The target is a carrier domain-containing protein, or possibly one domain of it, from Bacteria candidate phyla.

Target sequence: MQRGILKLTNDEVKELLNHFNLENHKDTPLGNKLGSIDLNLSEVEILLSEDEVETIMDEIGIPVGNITMDSLIQKLSNFMMTLRS

Starting minibinder: NLKKPEIVEVGARVRLEGDKLRVKIAYSDGKVDEALIDDYEEFSKEIVKSLEKEKYELISEILIEGKKGRAYEIMKFKLKKN

Here is the predicted structure of the unmutated complex.
Amino acid sequence: MQRGILKLTNDEVKELLNHFNLENHKDTPLGNKLGSIDLNLSEVEILLSEDEVETIMDEIGIPVGNITMDSLIQKLSNFMMTLRS
Amino acid sequence: NLKKPEIVEVGARVRLEGDKLRVKIAYSDGKVDEALIDDYEEFSKEIVKSLEKEKYELISEILIEGKKGRAYEIMKFKLKKN
């Protein structure tokens, strides 16, 4: 299972958590990682696998009309391409 | 009052369902749609054609392909000035 570090800005993390249902993922490594993020940091680094990115995509749904979510999705796309290369 | 927006985003989430693909679609104006299809590439092209008939042009596209036929796509369109 390939893993990598995703770097997100504070705003991107807040938008991610605004759309990610932590209750659905309690007691999982991903839910614990996202639920423990220090929101006072200007930049957050998260160790993620491809499966965890897919789970994030499932949870955030179809984020339209939000420039911060567009940025987050672009980073997730670039991250996936890097892992597969 | 219901003026065409300058920017339209279309988000799609694709999952395998039996022998077909379930696609859930959201538009930036709040509309949602769902379809059961055979080929997402052709379906996606039809979305682009539909918006082009409304005088939009595709200006960006993000595609994330997952396992077992899963995909996530976001397309952004801008209203053409003519």

Every structure and binding effect described here comes from prediction rather than measurement.

## Round 1: R70K

Binder R70, on strand 5, forms salt bridges with the target's helical residues E54 and D58. What does R70K, a smaller positive group, do here?

Predicted binding is improved, and the edit enters the parent sequence, the best design so far. K70 pairs only with D58, while binder R13 gains contact with target G61. A lost salt bridge does not explain the gain, though nearby side chains may settle better around lysine.

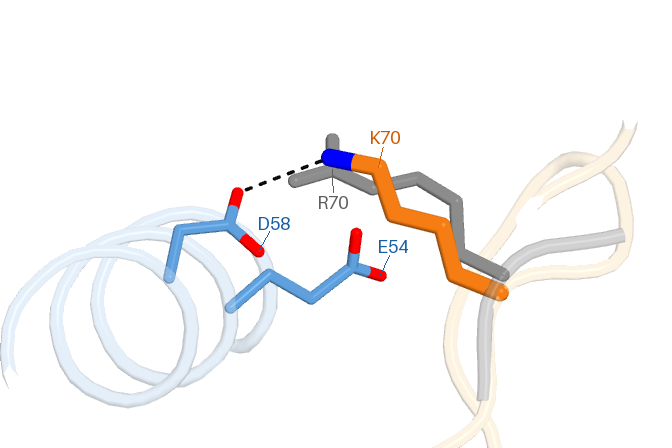
R70K near target E54 and D58, with the old side chain in gray, the new one in orange and target residues in blue. Only one of the repeated predictions is pictured each time, with dashes for its possible hydrogen bonds; the discussion ignores those that don't recur across predictions.

## Round 2: E65P/E73R

On strand 4, binder E65 makes a backbone hydrogen bond to target R84, while binder E73 on strand 5 grazes target I62. How does E65P/E73R fare?

It is predicted to be very harmful, leaving no reliable binding pose. Proline lacks an amide hydrogen and often distorts strands, so it is a plausible cause, but the charge reversal could contribute.

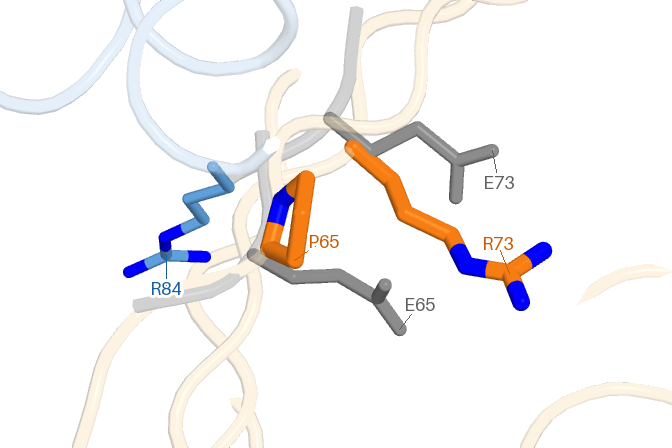
E65P/E73R, shown with target R84.

## Round 3: S60N/Y72W

Binder S60 on strand 4 has no lasting target contact. Binder Y72 on strand 5 rests against target M57 and I62 and hydrogen-bonds to D58. What follows from S60N/Y72W?

The pair is predicted to strengthen binding and joins the parent sequence. W72 lies across target E54, M57 and D58 and hydrogen-bonds to the M57 backbone, while N60 only brushes Q74. The broader ring probably covers the helix better, although the edits are not separated.

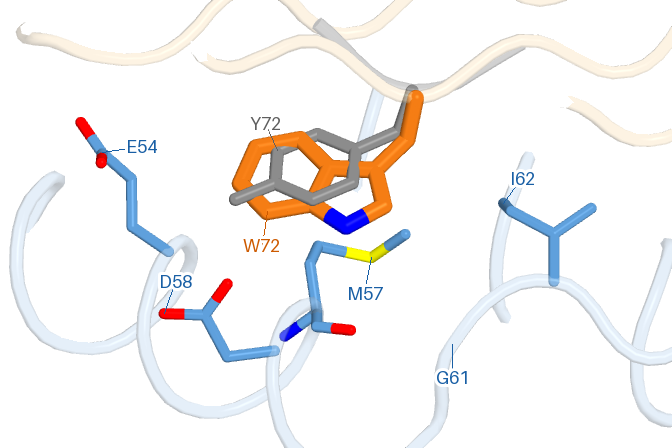
Y72W among target E54, M57, D58, G61 and I62.

## Round 4: R15W/I64A

Binder R15 on strand 1 pairs with target D58, and binder I64 on strand 4 nestles against target M57, L76 and S77. What is the effect of R15W/I64A?

The predicted effect is strongly negative. W15 finds no stable partner and A64 reaches only S77, although binder R13 now pairs with D58. Since the salt bridge is replaced, the emptied hydrophobic patch is the likelier cause.

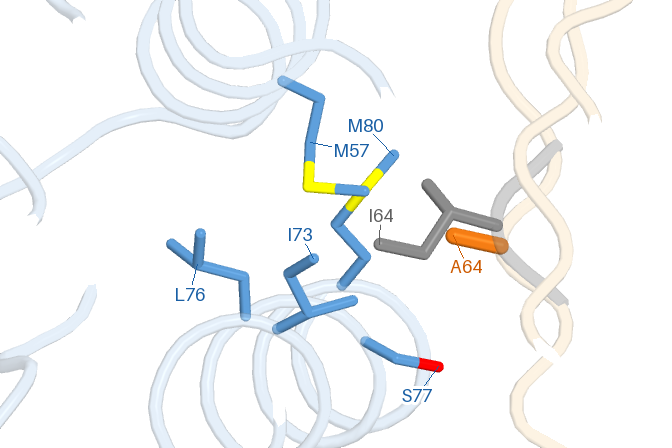
I64A beside target M57, I73, L76, S77 and M80.

## Round 5: E73Y/K76A

On strand 5, binder E73 now makes no persistent target contact, while binder K76 forms a salt bridge with target D70. Does E73Y/K76A matter?

Predicted binding is essentially unchanged, and the parent sequence stays. Y73 skims target I62, and A76 loses the salt bridge. That ion pair seems dispensable, perhaps because water competes well for surface charges.

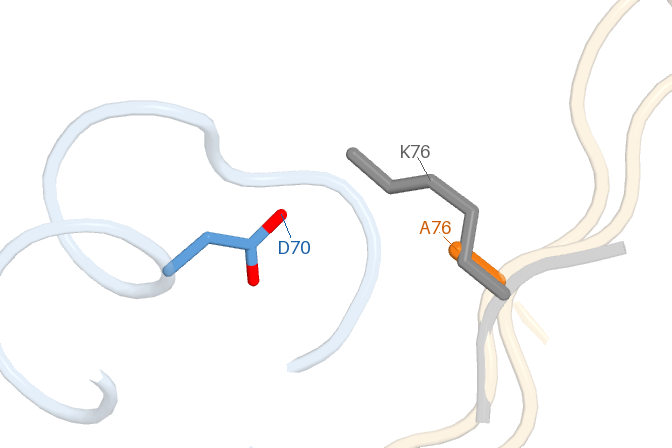
K76A, shown with target D70.

## Round 6: E73V

E73V replaces the same unengaged binder glutamate with a residue that favors strands. What does it do alone?

It is predicted to be harmless but no better, and is not kept. V73 only grazes target I62. Side chains alternate along a strand, so this one probably points away from the surface that binder W72 and I74 present.

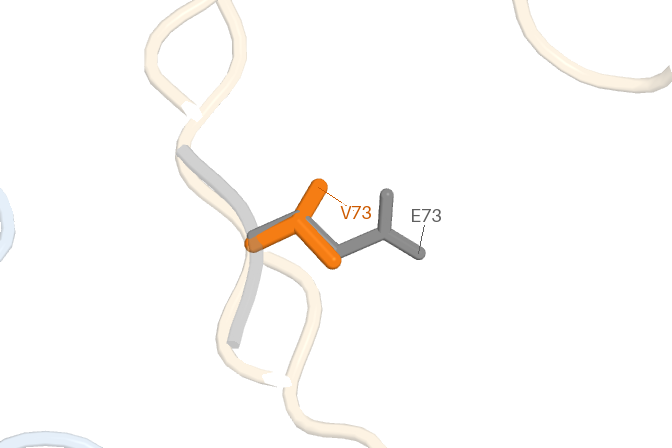
E73V, with no target residue close enough to be drawn.

## Round 7: L63I/I74E

Binder L63 on strand 4 hydrogen-bonds through its backbone to target S77, and binder I74 on strand 5 leans on target I73. How does the complex respond to L63I/I74E?

The pair is predicted to destabilize it severely, and no dependable pose emerges. Glutamate brings a charge to a hydrophobic contact near the acidic target D70. Isoleucine branches closer to the backbone than leucine and could disturb strand 4. Either might be responsible.

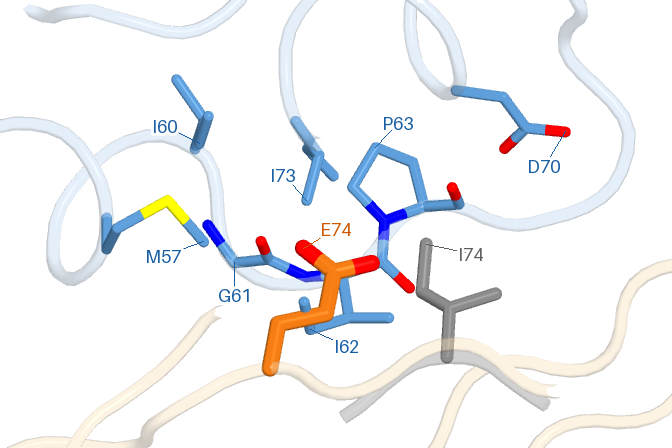
I74E laid onto the earlier design's pose, with target M57, I60, G61, I62, P63, D70 and I73.

## Round 8: A12M

Binder A12 on strand 1 lies just within reach of target I62. What comes of the longer side chain in A12M?

The predicted effect is neutral, so alanine stays. M12 makes the same marginal contact, which suggests that the added length is not directed at the target.

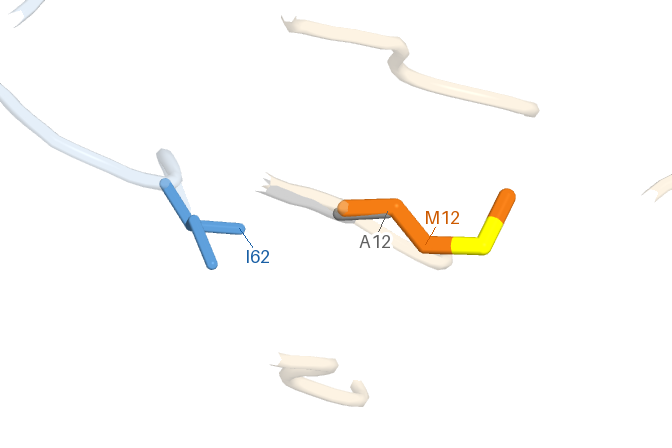
A12M near target I62.

## Round 9: L63I/E73D

Binder L63, with its backbone bond to target S77, now changes alongside the unengaged binder E73. Both edits in L63I/E73D are chemically conservative, so what happens?

Predicted binding is sharply reduced, and the binder's placement becomes uncertain. Position 73 has accepted tyrosine and valine, which casts suspicion on L63I. Aspartate is a poor strand former, however, and cannot be cleared.

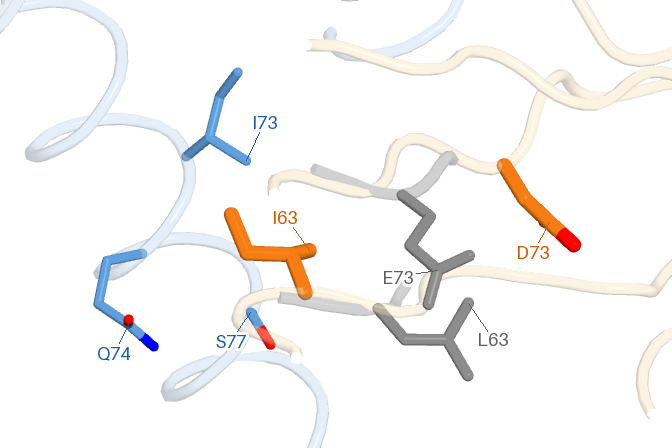
L63I/E73D laid onto the earlier design's pose, with target I73, Q74 and S77.

## Round 10: R13L/N60T

Binder R13 on strand 1 lies against the target's loop residues G61 and I62, and binder N60 lightly meets target Q74. Where does R13L/N60T lead?

It is predicted to weaken binding greatly, with no trustworthy pose. Leucine lacks arginine's reach and its positive charge near the acidic target helix. That may be the cost, though threonine's share is unknown.

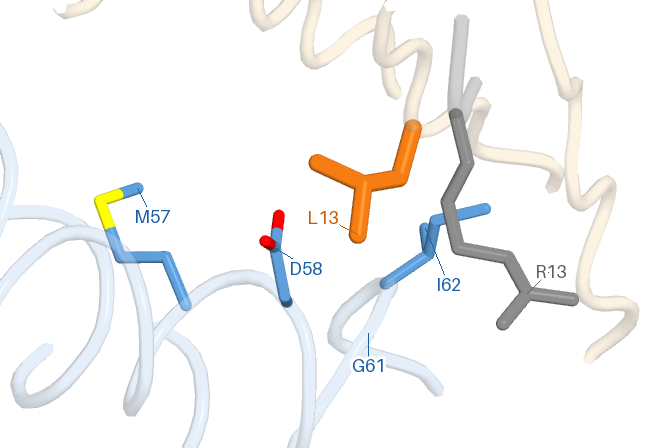
R13L with target M57, D58, G61 and I62.

## Round 11: R13K

R13K alters the same binder contact with target G61 and I62, using another long, positive side chain. How does it compare?

Predicted binding is about the same, and arginine remains. K13 keeps the contact with target I62 but loses G61. Length and charge may matter more here than arginine's particular tip.

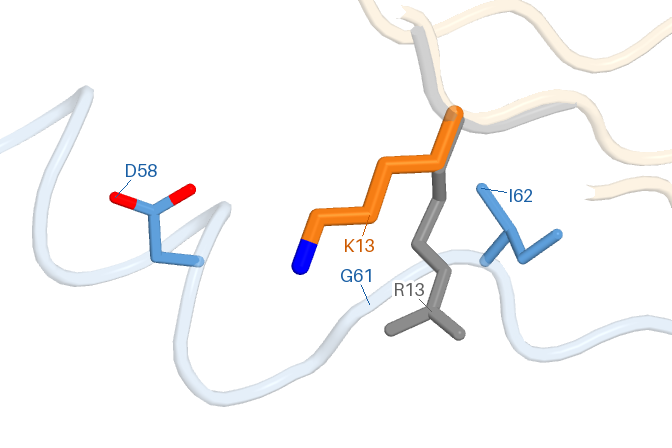
R13K with target D58, G61 and I62.

## Round 12: L63I/I74N

L63I/I74N revisits the binder's backbone bond to target S77 and its hydrophobic contact with target I73, now with an uncharged polar residue at 74. What results?

The predicted effect is heavily negative, and no pose can be trusted. Asparagine may suit these nonpolar surroundings poorly. Yet every variant carrying L63I has fared this way, so that edit could explain the loss without position 74.

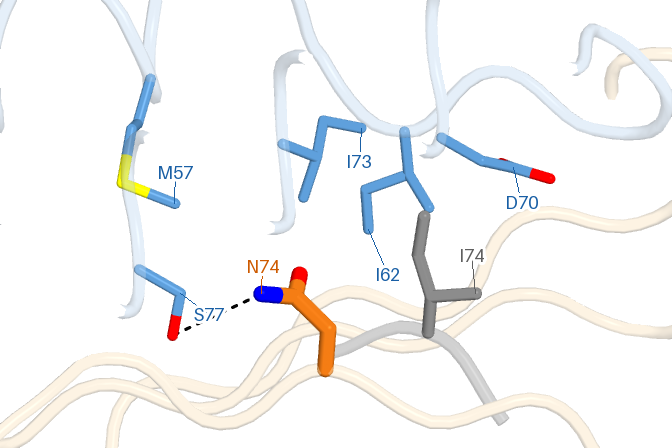
I74N with target M57, I62, D70, I73 and S77.

## Round 13: A26T

Binder A26 on strand 2 sits at the fringe of target I62 and V64. Does A26T change anything?

It is predicted to be harmless, without a benefit, and is set aside. T26 makes the same faint contacts, while binder R13 slips off target I62. There appears to be room for a slightly larger residue.

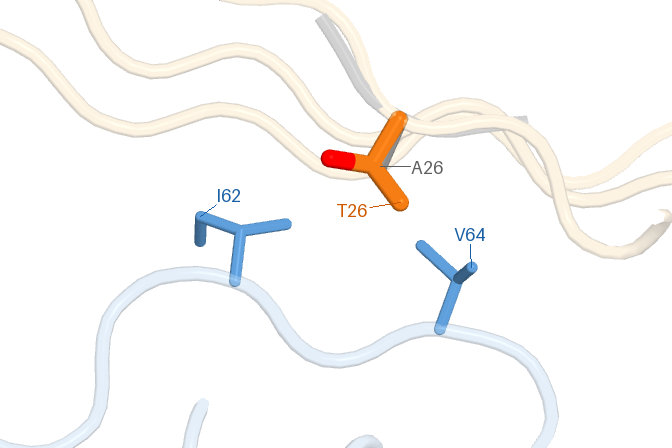
A26T near target I62 and V64.

## Round 14: E9I/K70H

Binder E9 on strand 1 rests on target V64 and hydrogen-bonds to the G65 backbone, but sits near the like charge of target D70. Binder K70 pairs with target D58. What does E9I/K70H bring?

The pair is predicted to be highly harmful. Neither new residue holds a target contact, though binder R13 picks up a salt bridge to D58. Isoleucine cannot make the side-chain hydrogen bond and histidine is mostly uncharged, so these losses probably outweigh any relief from repulsion.

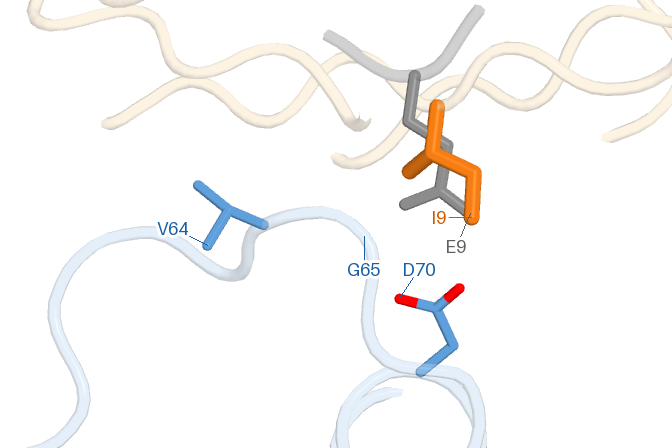
E9I with target V64, G65 and D70.

## Round 15: E65V/W72Y

Binder E65 has its backbone bond to target R84, and binder W72 covers target E54, M57 and D58 while bonding to the M57 backbone. How does E65V/W72Y perform?

It is predicted to weaken binding. V65 preserves the R84 bond, and Y72 returns to its earlier contacts with target M57, I62 and D58. This agrees with round 3 in favoring tryptophan, although removing a negative charge near R84 could also count.

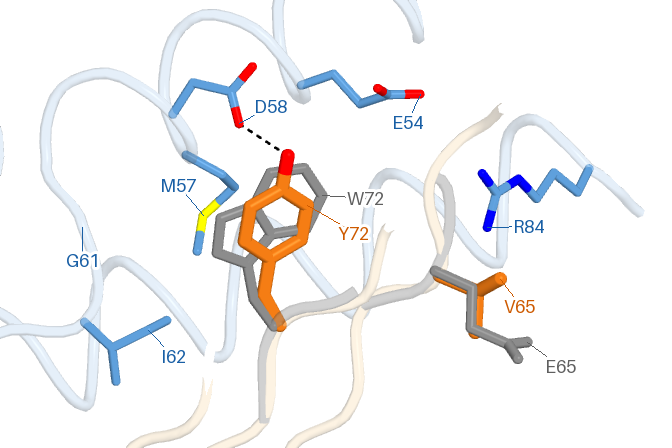
E65V/W72Y with target E54, M57, D58, G61, I62 and R84.

## Round 16: G11A

Binder G11 on strand 1 makes glancing contact with target I62 and V64. What does the methyl group added by G11A do?

This single edit is predicted to destabilize the complex. A11 presses on target I62, and binder W72 loses contact with target D58. Glycine probably leaves space for the target's loop, and filling it may shift the neighboring contacts.

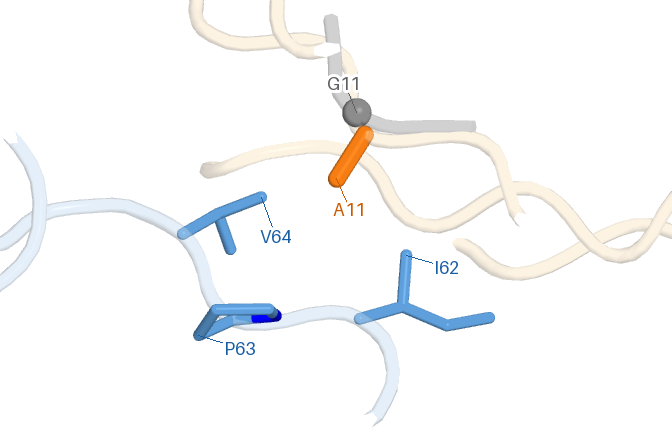
G11A beside target I62, P63 and V64.

## Round 17: A71L/I74L

On strand 5, binder A71 has no regular target contact, while binder I74 meets target I73. What is the result of A71L/I74L?

The pair is predicted to be helpful, and both edits pass into the parent sequence. L74 now fits against target I62 and D70, binder W72 gains target G61, and binder R13 leaves target I62. Leucine's shape at 74 may suit the loop better, but L71, which stays clear of the target, could help by supporting the fold.

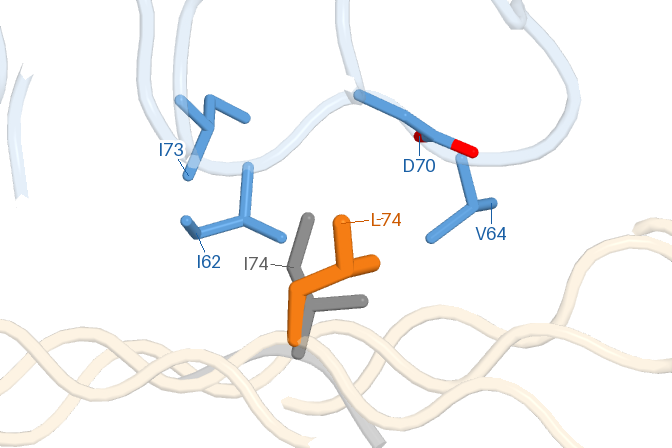
I74L with target I62, V64, D70 and I73.

## Round 18: E73V/M75L

In this parent sequence, binder E73 grazes target I62, and binder M75, also on strand 5, has no sustained target contact. Does E73V/M75L make a difference?

Predicted binding is effectively unchanged, and neither edit is adopted. The new residues remain as peripheral as the old. Binder R15 and K76 regain salt bridges to target D58 and D70 while binder R13 loses target G61, again suggesting that these ion pairs add little.

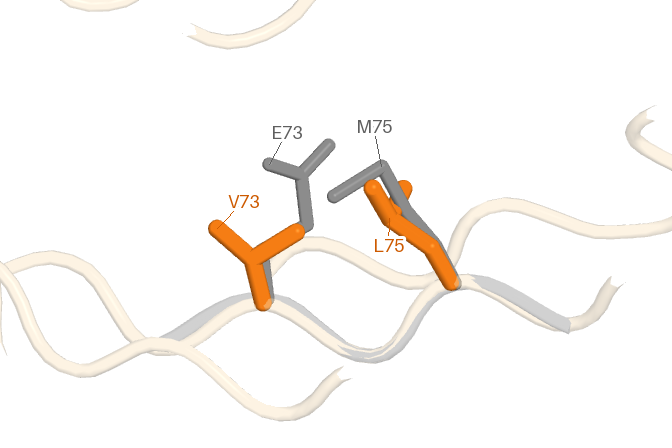
E73V/M75L, with no target residue close enough to be drawn.

## Round 19: V8L

Binder V8 on strand 1 has no consistent contact with the target. What happens with V8L, a slightly larger hydrophobic residue?

The predicted effect is severely negative, with no credible pose. Target contacts do not explain this. Leucine might disturb the binder's own packing or displace its neighbor E9.

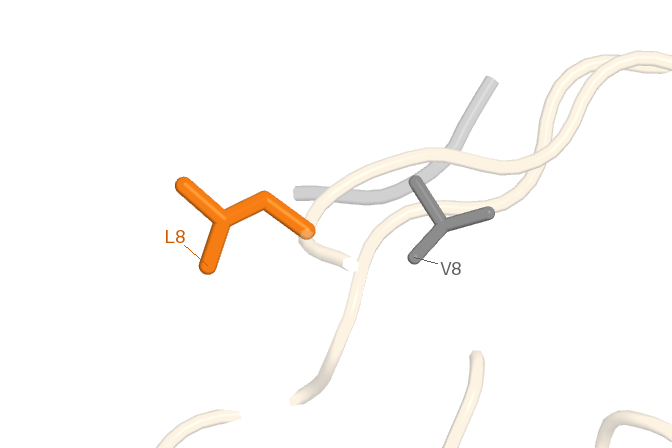
V8L laid onto the earlier design's pose, with no target residue close enough to be drawn.

## The resulting design

The best design comes from round 17 and carries S60N/R70K/A71L/Y72W/I74L. It is predicted to bind far better than the start, with a confidently modelled interface.

Final sequence: NLKKPEIVEVGARVRLEGDKLRVKIAYSDGKVDEALIDDYEEFSKEIVKSLEKEKYELINEILIEGKKGKLWELMKFKLKKN

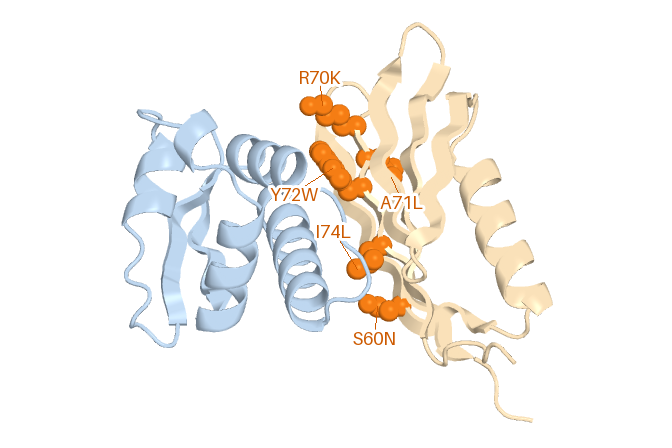
The whole final complex, with the target in pale blue, the binder in pale orange and side chains that differ from the start as orange spheres.

## What this target wants

The predictions favor a sheet that lays hydrophobic side chains against the target's helices and the loop from G61 to N66. Binder W72 supplies a broad ring over target E54, M57, D58, G61 and I62. Binder I64 fills the patch at target M57, L76 and S77, and binder L74 meets target I62 and D70. Binder I62, never varied, rests on target I73 and Q74.

Polar contacts surround this center. The favored design keeps backbone bonds from binder L63 and E65 to target S77 and R84, and the bond from binder E9 to target G65. Binder K70 and the unvaried K67 face target D58 and D51, and binder position 13 accepts either arginine or lysine. The salt bridge from binder K76 appears optional, and binder positions 12, 26, 73 and 75 tolerate some substitutions without gain.

The clearest edits to avoid are G11A and V8L, each predicted to be harmful alone. Evidence from paired edits also argues against L63I, proline at binder position 65, a small residue at 64, polar residues at 74, and removing the charges at 9, 13 or 70.